User: The target is the Divergent AAA domain protein from Fusobacteriales, possibly just one domain of it.

Target sequence: MNNRIKFLVSSSENQYLERKSARIEPLDILKHLVAFANADGGSLVIGVEDNGEVTGFNTSKAHKIEEFKNISLVKLKDTPLLAKYEIFDVKNKNKEEDKILVISVEPVYDKVIKSYDNNVYF

Starting minibinder, 92 residues: SRAERIAKRLEKFLEKAKKLKDKDIFVEINGKEMTLEEAVKELEKAIKEGKKADITLFAEPGGLMFPAPLIDPEAARLVKEVLKERIERENQ

In silico complex, binder last:
Amino acid sequence: MNNRIKFLVSSSENQYLERKSARIEPLDILKHLVAFANADGGSLVIGVEDNGEVTGFNTSKAHKIEEFKNISLVKLKDTPLLAKYEIFDVKNKNKEEDKILVISVEPVYDKVIKSYDNNVYF
Amino acid sequence: SRAERIAKRLEKFLEKAKKLKDKDIFVEINGKEMTLEEAVKELEKAIKEGKKADITLFAEPGGLMFPAPLIDPEAARLVKEVLKERIERENQ
């Protein structure tokens, strides 16, 4: 397991790093992406629980990777938010092959970004 | 400029990581993990070839991250110089 994946799964959450289960509603990730864009950037990791367990996308009630990618592309398409999407192959908590999705957001310095709901997040 | 803002973000990251050793700071360029010294060489190559680079830095402990997903050659020159200054400071 490379150091990037180890960092993403195991490091403490902070202003640059958030983790969410793939069971979260895809729409609910947008506030985190907007907050990163309005601050100093960061990464949202989907498929890892608050307690650090890698549940991935193969667990029951997980939404599909494409739902998370599509919601951000569609709902934030008219904003200057720049996001990078990375999919990593991982072993989940059941020692089965699975995936995690990482959405990394670059800061936007010249404008304050609003989410689809017209709210600003930091 | 965007290049200058990117370089200032990297300076901020490195200031937060100033007490960490170089071995505790990780760089990934275009999906490849490398050291700070190797990153300088990789950026020199991208600048010479006129190519953009996808760069991330992160550090343990502290969960520090520099997420600059894509930098052009102008930004790469500035980022390279900031990294070189960090490397030189650590060698003193």

How does this design sit on the target?

Advisor: Its first helix reaches the target's Y16, E106, P107 and Y109. Its strands cover the target's N3, R4, F7, G42 and S43, with binder F58, E60 and M65 gathered around F7. Binder E28 and D54 form salt bridges to target R4 and K84, respectively. All structures and binding outcomes here are computed, with no measurements behind them.

User: Call the best design so far the incumbent. What verdict would you give a first step of R5Y, E28K, F58D and P67N?

Advisor: Very unfavourable; predicted binding drops sharply, and no reliable pose emerges. E28K puts a positive charge where the binder pairs with target R4, while F58D replaces a ring lying against target N3, R4 and F7 with a small acid. Either could hurt, but the four swaps cannot be separated.

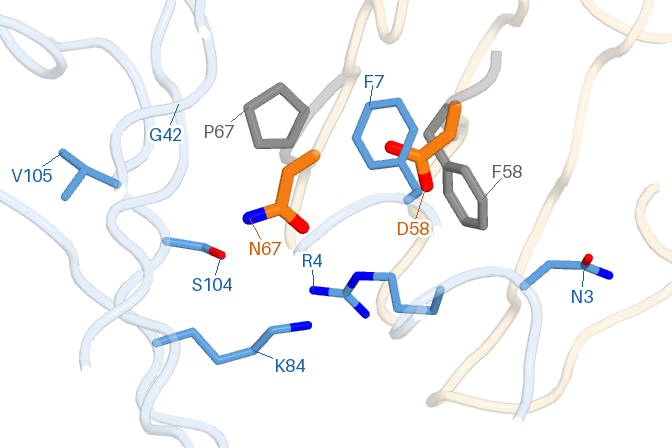
F58D and P67N, laid onto the earlier pose near target R4, F7 and G42, with old side chains gray, new ones orange and target residues blue. These views use one predicted model apiece and draw its polar contacts as dashes; the discussion ignores those that don't recur across predictions.

User: How does R9A compare with the incumbent in affinity?

Advisor: It is predicted to outperform the starting design, and becomes the incumbent. Alanine gives up a hydrogen bond to target Y109 but still rests against P107 and Y109. Binder R2, R5 and K8 gain contacts with target L82, V108 and Y109, respectively, so a smaller side chain may let the helix settle better.

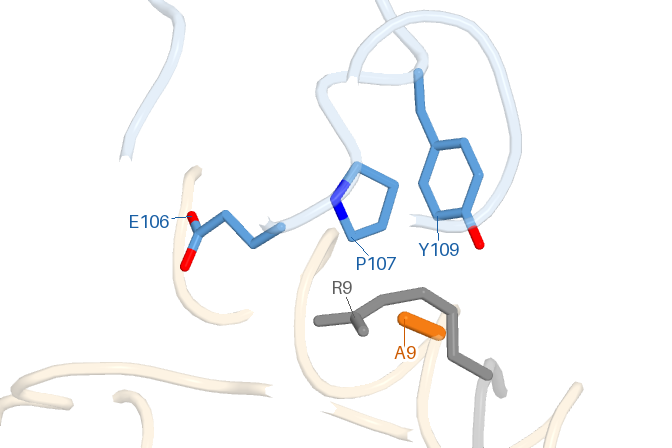
R9A beside target E106, P107 and Y109.

User: Would M65P make it bind any differently?

Advisor: Yes, far more weakly in the prediction, with no dependable placement. The methionine spans target F7, Y16, G42 and S43. Proline lacks both that reach and a backbone NH, so it probably empties the patch and disturbs the binder's third strand.

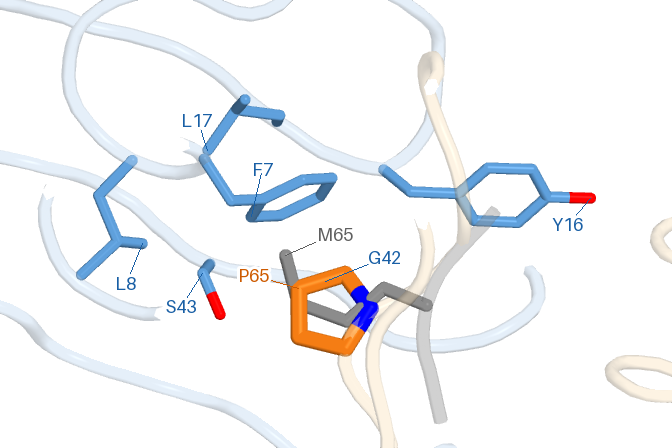
M65P with target F7, Y16, G42 and S43.

User: Is R2V harmful or helpful?

Advisor: Harmful, by the prediction. The arginine lies against target L82 and forms a salt bridge with E106, whereas valine only grazes L82. Binder R5 also loses its hold on target V108, Y109 and D110, suggesting that R2 helps position the helix.

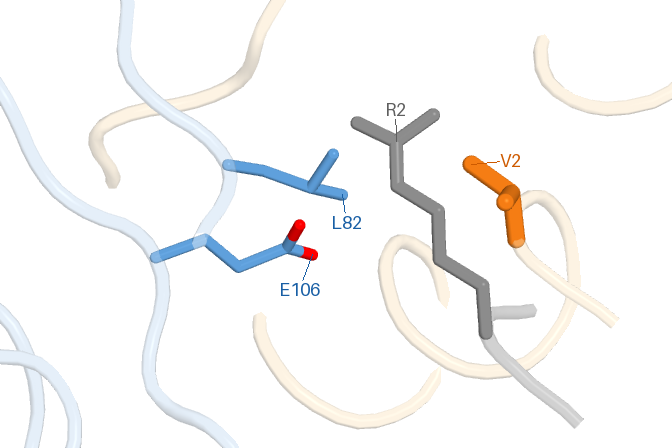
R2V near target L82 and E106.

User: Stronger or weaker with E28Y, D54Q, A59I and G63L?

Advisor: Much weaker, as modelled, and the pose is uncertain. The binder loses the acids that pair with target R4 and K84. It also gains bulk at A59, which skims target F7, and at G63, whose backbone bonds to target N14. No single swap can be blamed.

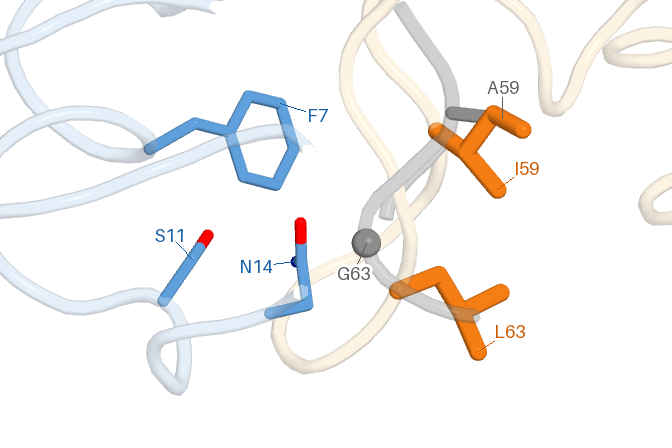
G63L and A59I near target F7, S11 and N14.

User: Is the P67D variant predicted to be the better binder?

Advisor: No, predicted far worse, without a credible bound arrangement. The proline sits against target G42. Aspartate may be costly there because a charge pays to shed water unless a partner compensates.

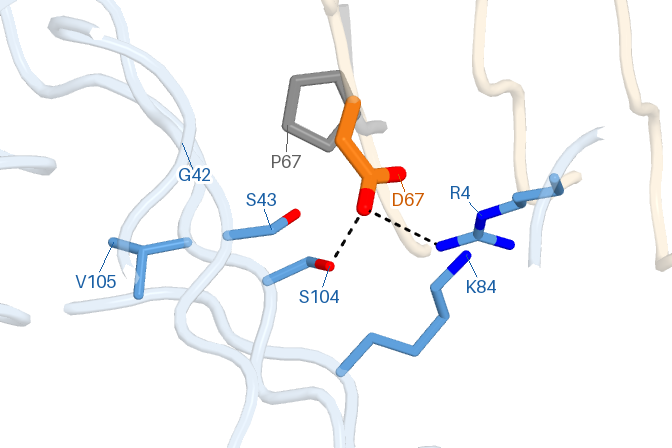
P67D among target G42, S43, K84 and S104.

User: What is your verdict on I6Y, K8R, F26M and E33I?

Advisor: Strongly unfavourable; computed binding falls and the binder cannot be placed with confidence. In the incumbent, I6 brushes target E106, K8 meets target Y109, and F26 and E33 both touch target N3. Isoleucine cannot supply a side-chain hydrogen bond to N3, though that is only one possible cause.

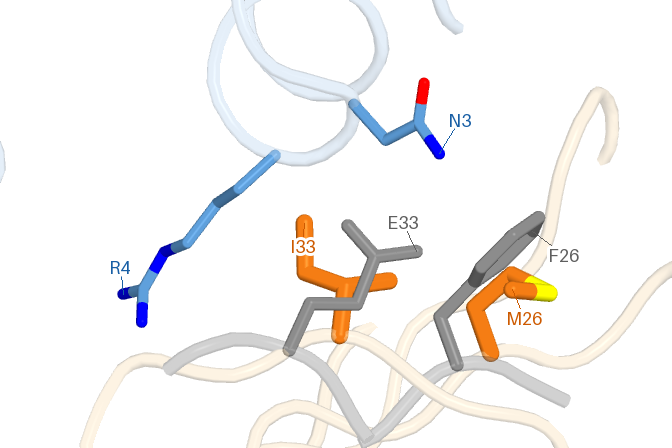
E33I and F26M beside target N3 and R4.

User: How does R5Y alone compare with the incumbent?

Advisor: Its predicted affinity falls short. Arginine bonds to the backbone of target V108, leans on Y109 and forms a salt bridge with D110. Tyrosine keeps only D110, touching it and forming a hydrogen bond. Binder M65 and P67 also lose target Y16 and G42, respectively. A flexible positive side chain seems to suit this spot better.

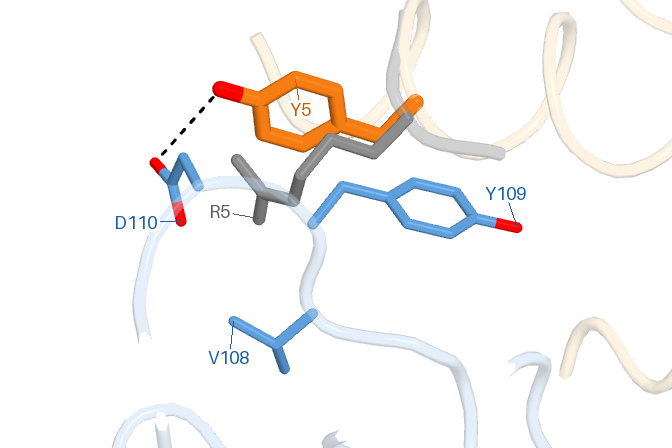
R5Y with target V108, Y109 and D110.

User: Would P69F change the binding?

Advisor: Yes, it is predicted to bind far more strongly, and this variant takes over as incumbent. Proline touches target K84, while phenylalanine lies against V105 and E106. The broad ring plausibly covers surface that proline cannot reach. The first helix also trades contacts: binder R2 leaves target L82 and presses against E106, and binder F13 meets target Y16.

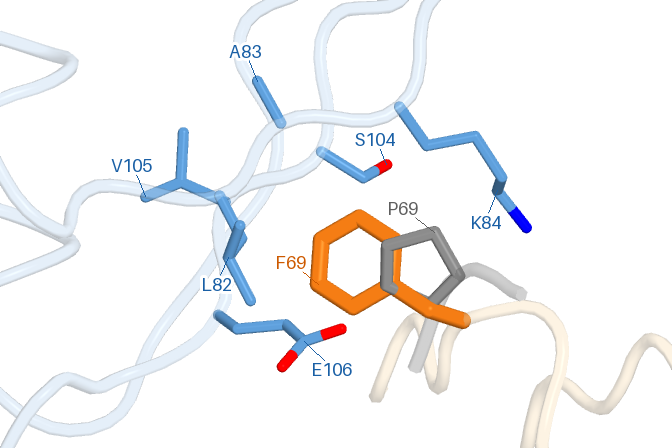
P69F near target K84, V105 and E106.

User: Is the reverse swap A9R harmful or helpful now?

Advisor: Harmful, according to the prediction. Either residue touches target P107 and Y109, but with arginine, binder R2, R5 and K8 lose packing against target E106, V108 and Y109, respectively. Gains elsewhere, including a salt bridge from binder E28 to target R4, apparently do not compensate.

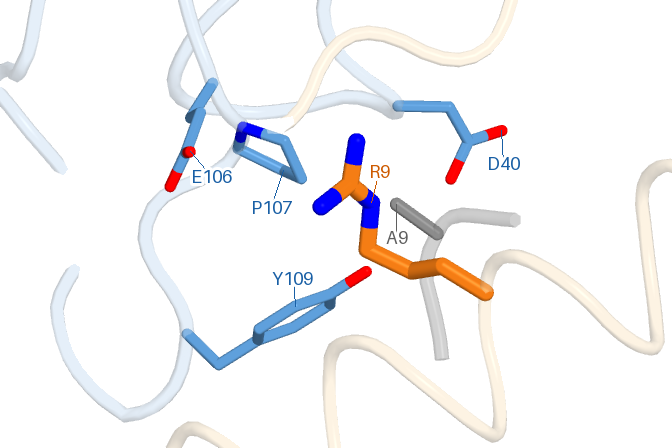
A9R beside target E106, P107 and Y109.

User: Pick the word for F69E: stronger or weaker?

Advisor: Weaker, by a large predicted margin. Glutamate touches target K84 and bonds to its backbone, but the ring's contacts with V105 and E106 vanish. A new hydrogen bond seems a poor exchange for nonpolar coverage.

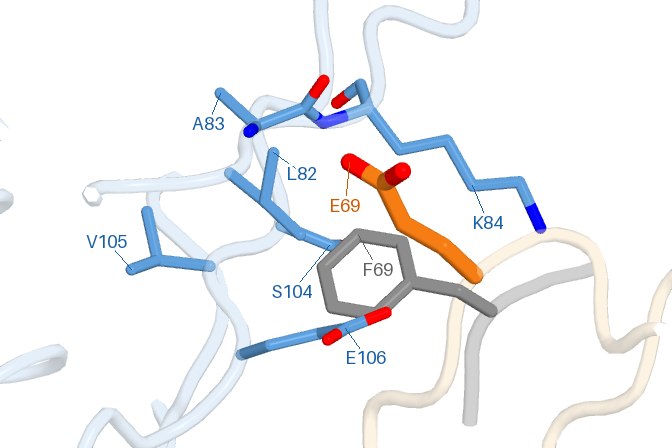
F69E near target K84, V105 and E106.

User: Is a variant with A9R, P67N, E81R and E85K predicted to be better?

Advisor: Yes, predicted better, and all four swaps enter the incumbent. R9 keeps alanine's partners and adds a hydrogen bond to target Y109. N67 trades proline's contact with target G42 for light touches there and on S43, K84 and S104 through E106. Binder positions 81 and 85, in the third helix, make no lasting target contact before or after. Since A9R alone does harm, the other swaps presumably offset or alter its effect, but the contacts do not show how.

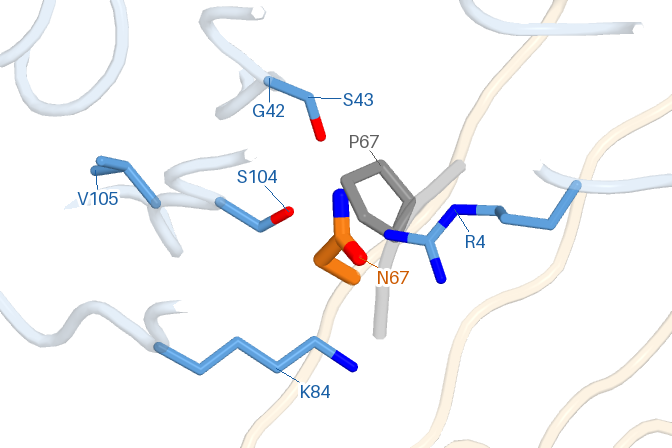
P67N among target G42, S43, K84, S104 and V105.

User: What verdict does E60P get?

Advisor: Neutral; predicted binding is flat, so the incumbent stays. Glutamate and proline both rest against target F7 from the second strand, which suggests that this contact needs no charge.

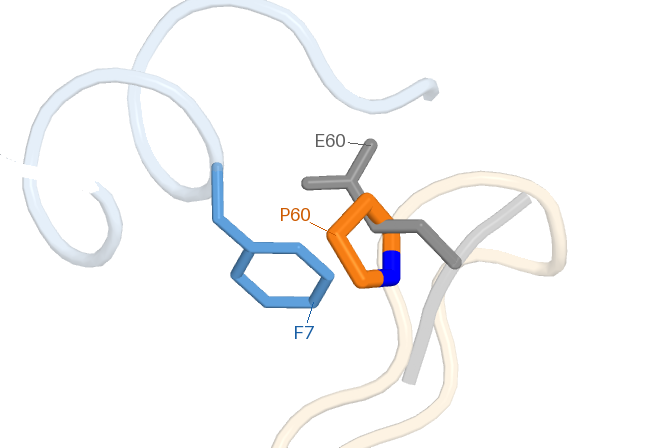
E60P beside target F7.

User: How does a step combining R2E, T56I, M65Q and N67P compare?

Advisor: It falls far short in predicted affinity. R2E turns a salt bridge with target E106 into a meeting of like charges. T56I loses a hydrogen bond to target K84 and loosens contact with R4. Q65 still touches target F7 but swaps packing for hydrogen bonds at Y16 and S43, and P67, like the asparagine, makes only glancing contacts. Repulsion is a plausible contributor, though it is not isolated.

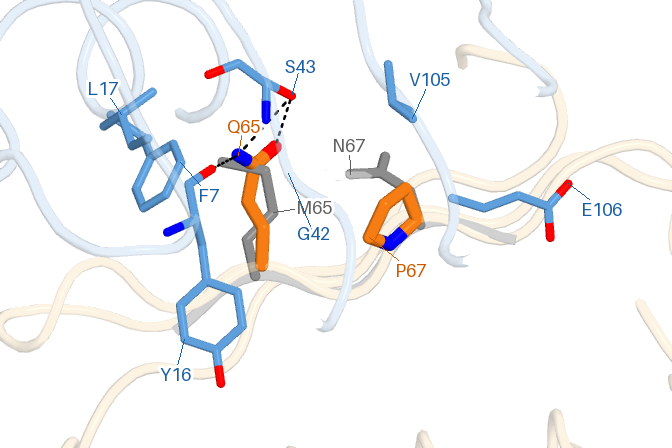
M65Q and N67P with target F7, Y16, G42 and S43.

User: Would I47V make any difference?

Advisor: No, essentially none is predicted, and it is not kept. Neither side chain makes steady contact with the target from this position in the second helix.

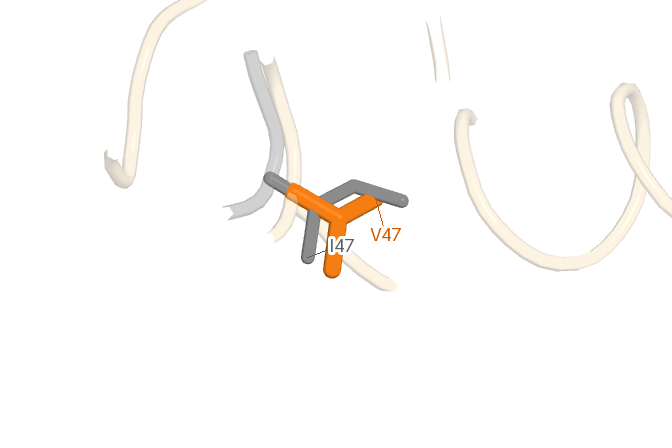
I47V, with no target residue close enough to draw.

User: Is F69Y harmful or helpful?

Advisor: Very harmful, as computed. In the incumbent, F69 nestles against target L82, A83, K84 and E106. Tyrosine keeps the backbone hydrogen bond to E106 but packs only against L82, and binder R2 loses target Y109. The site may lack room or a partner for the added hydroxyl.

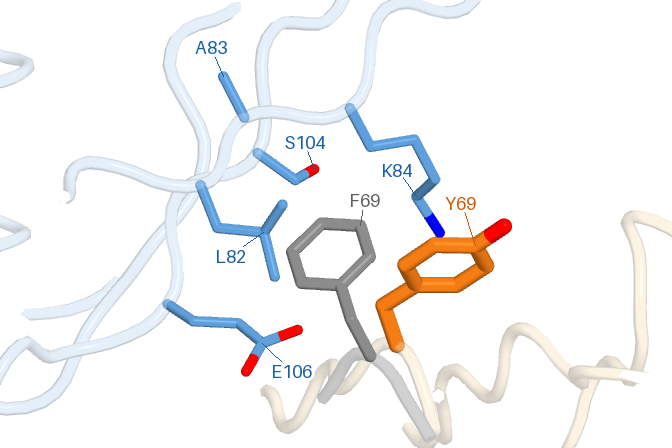
F69Y among target L82, A83, K84 and E106.

User: Stronger or weaker with I6E, E28F, E33N and M65A?

Advisor: Far weaker in the prediction, which yields no trustworthy pose. The incumbent's I6 touches target Y109, its E28 pairs with target R4, and its E33 bonds to target N3. Its M65 covers target F7, Y16 and S43, a span alanine is unlikely to fill. The damage could come from several of these sites.

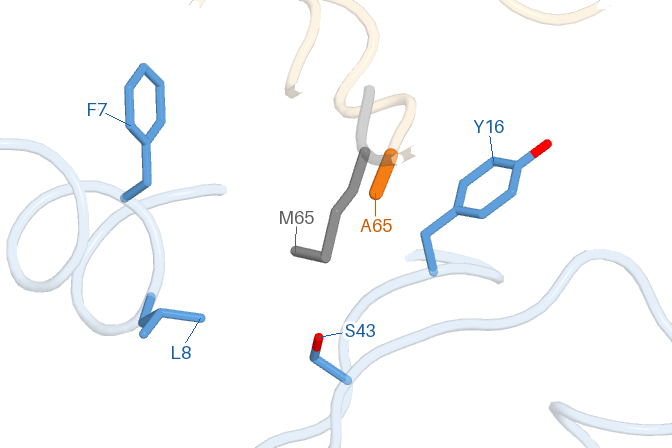
M65A with target F7, L8, Y16 and S43.

User: Do K16S, D54L, L64D and N67Q give a better predicted binder?

Advisor: No, predicted much worse, with the binding mode unresolved. D54L removes the charge that pairs with target K84, and L64D puts an acid where leucine meets target Y16. Binder K16 and N67 touch the target only lightly beforehand, but their swaps may contribute too.

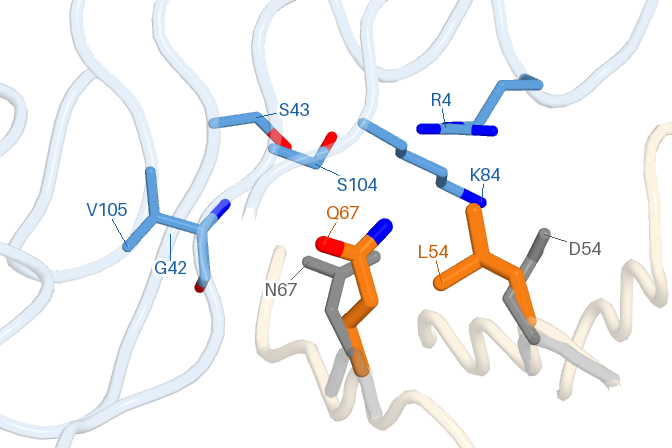
N67Q and D54L, laid onto the earlier pose near target R4, G42, K84 and S104.

User: Which design comes out best overall?

Advisor: The one from the step combining A9R, P67N, E81R and E85K. It is predicted to bind far better than the start, with a confidently modelled interface. Position 9 is arginine again, so the net swaps are P67N, P69F, E81R and E85K.

Final sequence: SRAERIAKRLEKFLEKAKKLKDKDIFVEINGKEMTLEEAVKELEKAIKEGKKADITLFAEPGGLMFNAFLIDPEAARLVKRVLKKRIERENQ

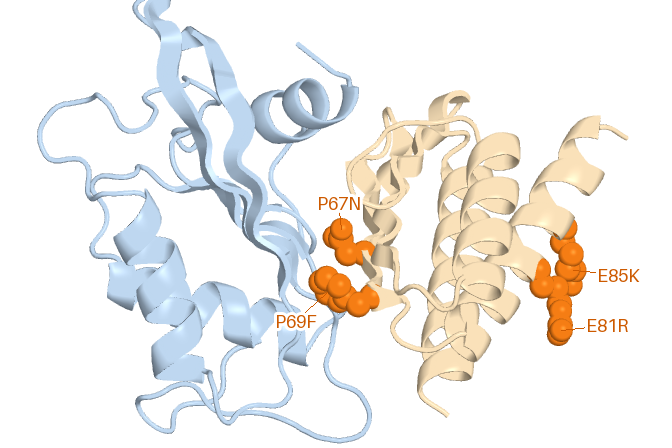
The final complex, with the target pale blue, the binder pale orange and side chains that differ from the start as orange spheres.

User: What does this target want from a binder?

Advisor: The predictions most clearly favour phenylalanine at binder position 69, against target L82, A83, K84 and E106. Proline, glutamate and even tyrosine do much worse. They also favour arginines at binder positions 2 and 5, facing target E106 and D110, and methionine at 65, across target F7, Y16 and S43.

Other choices may depend on context. Alanine beats arginine at binder position 9 in single swaps, yet the best design carries arginine. Position 67 accommodates proline or asparagine, while aspartate fares badly. E60P and I47V make little difference.

The best design also keeps acids at 28 and 54 for target R4 and K84, phenylalanine at 58 for target F7, and leucine at 64 for target Y16. These change only in groups, so their individual worth is less certain. Overall, the predictions favour keeping the charge pairs and nonpolar contacts together, and avoiding proline at 65, an acid at 67 and polar groups at 69.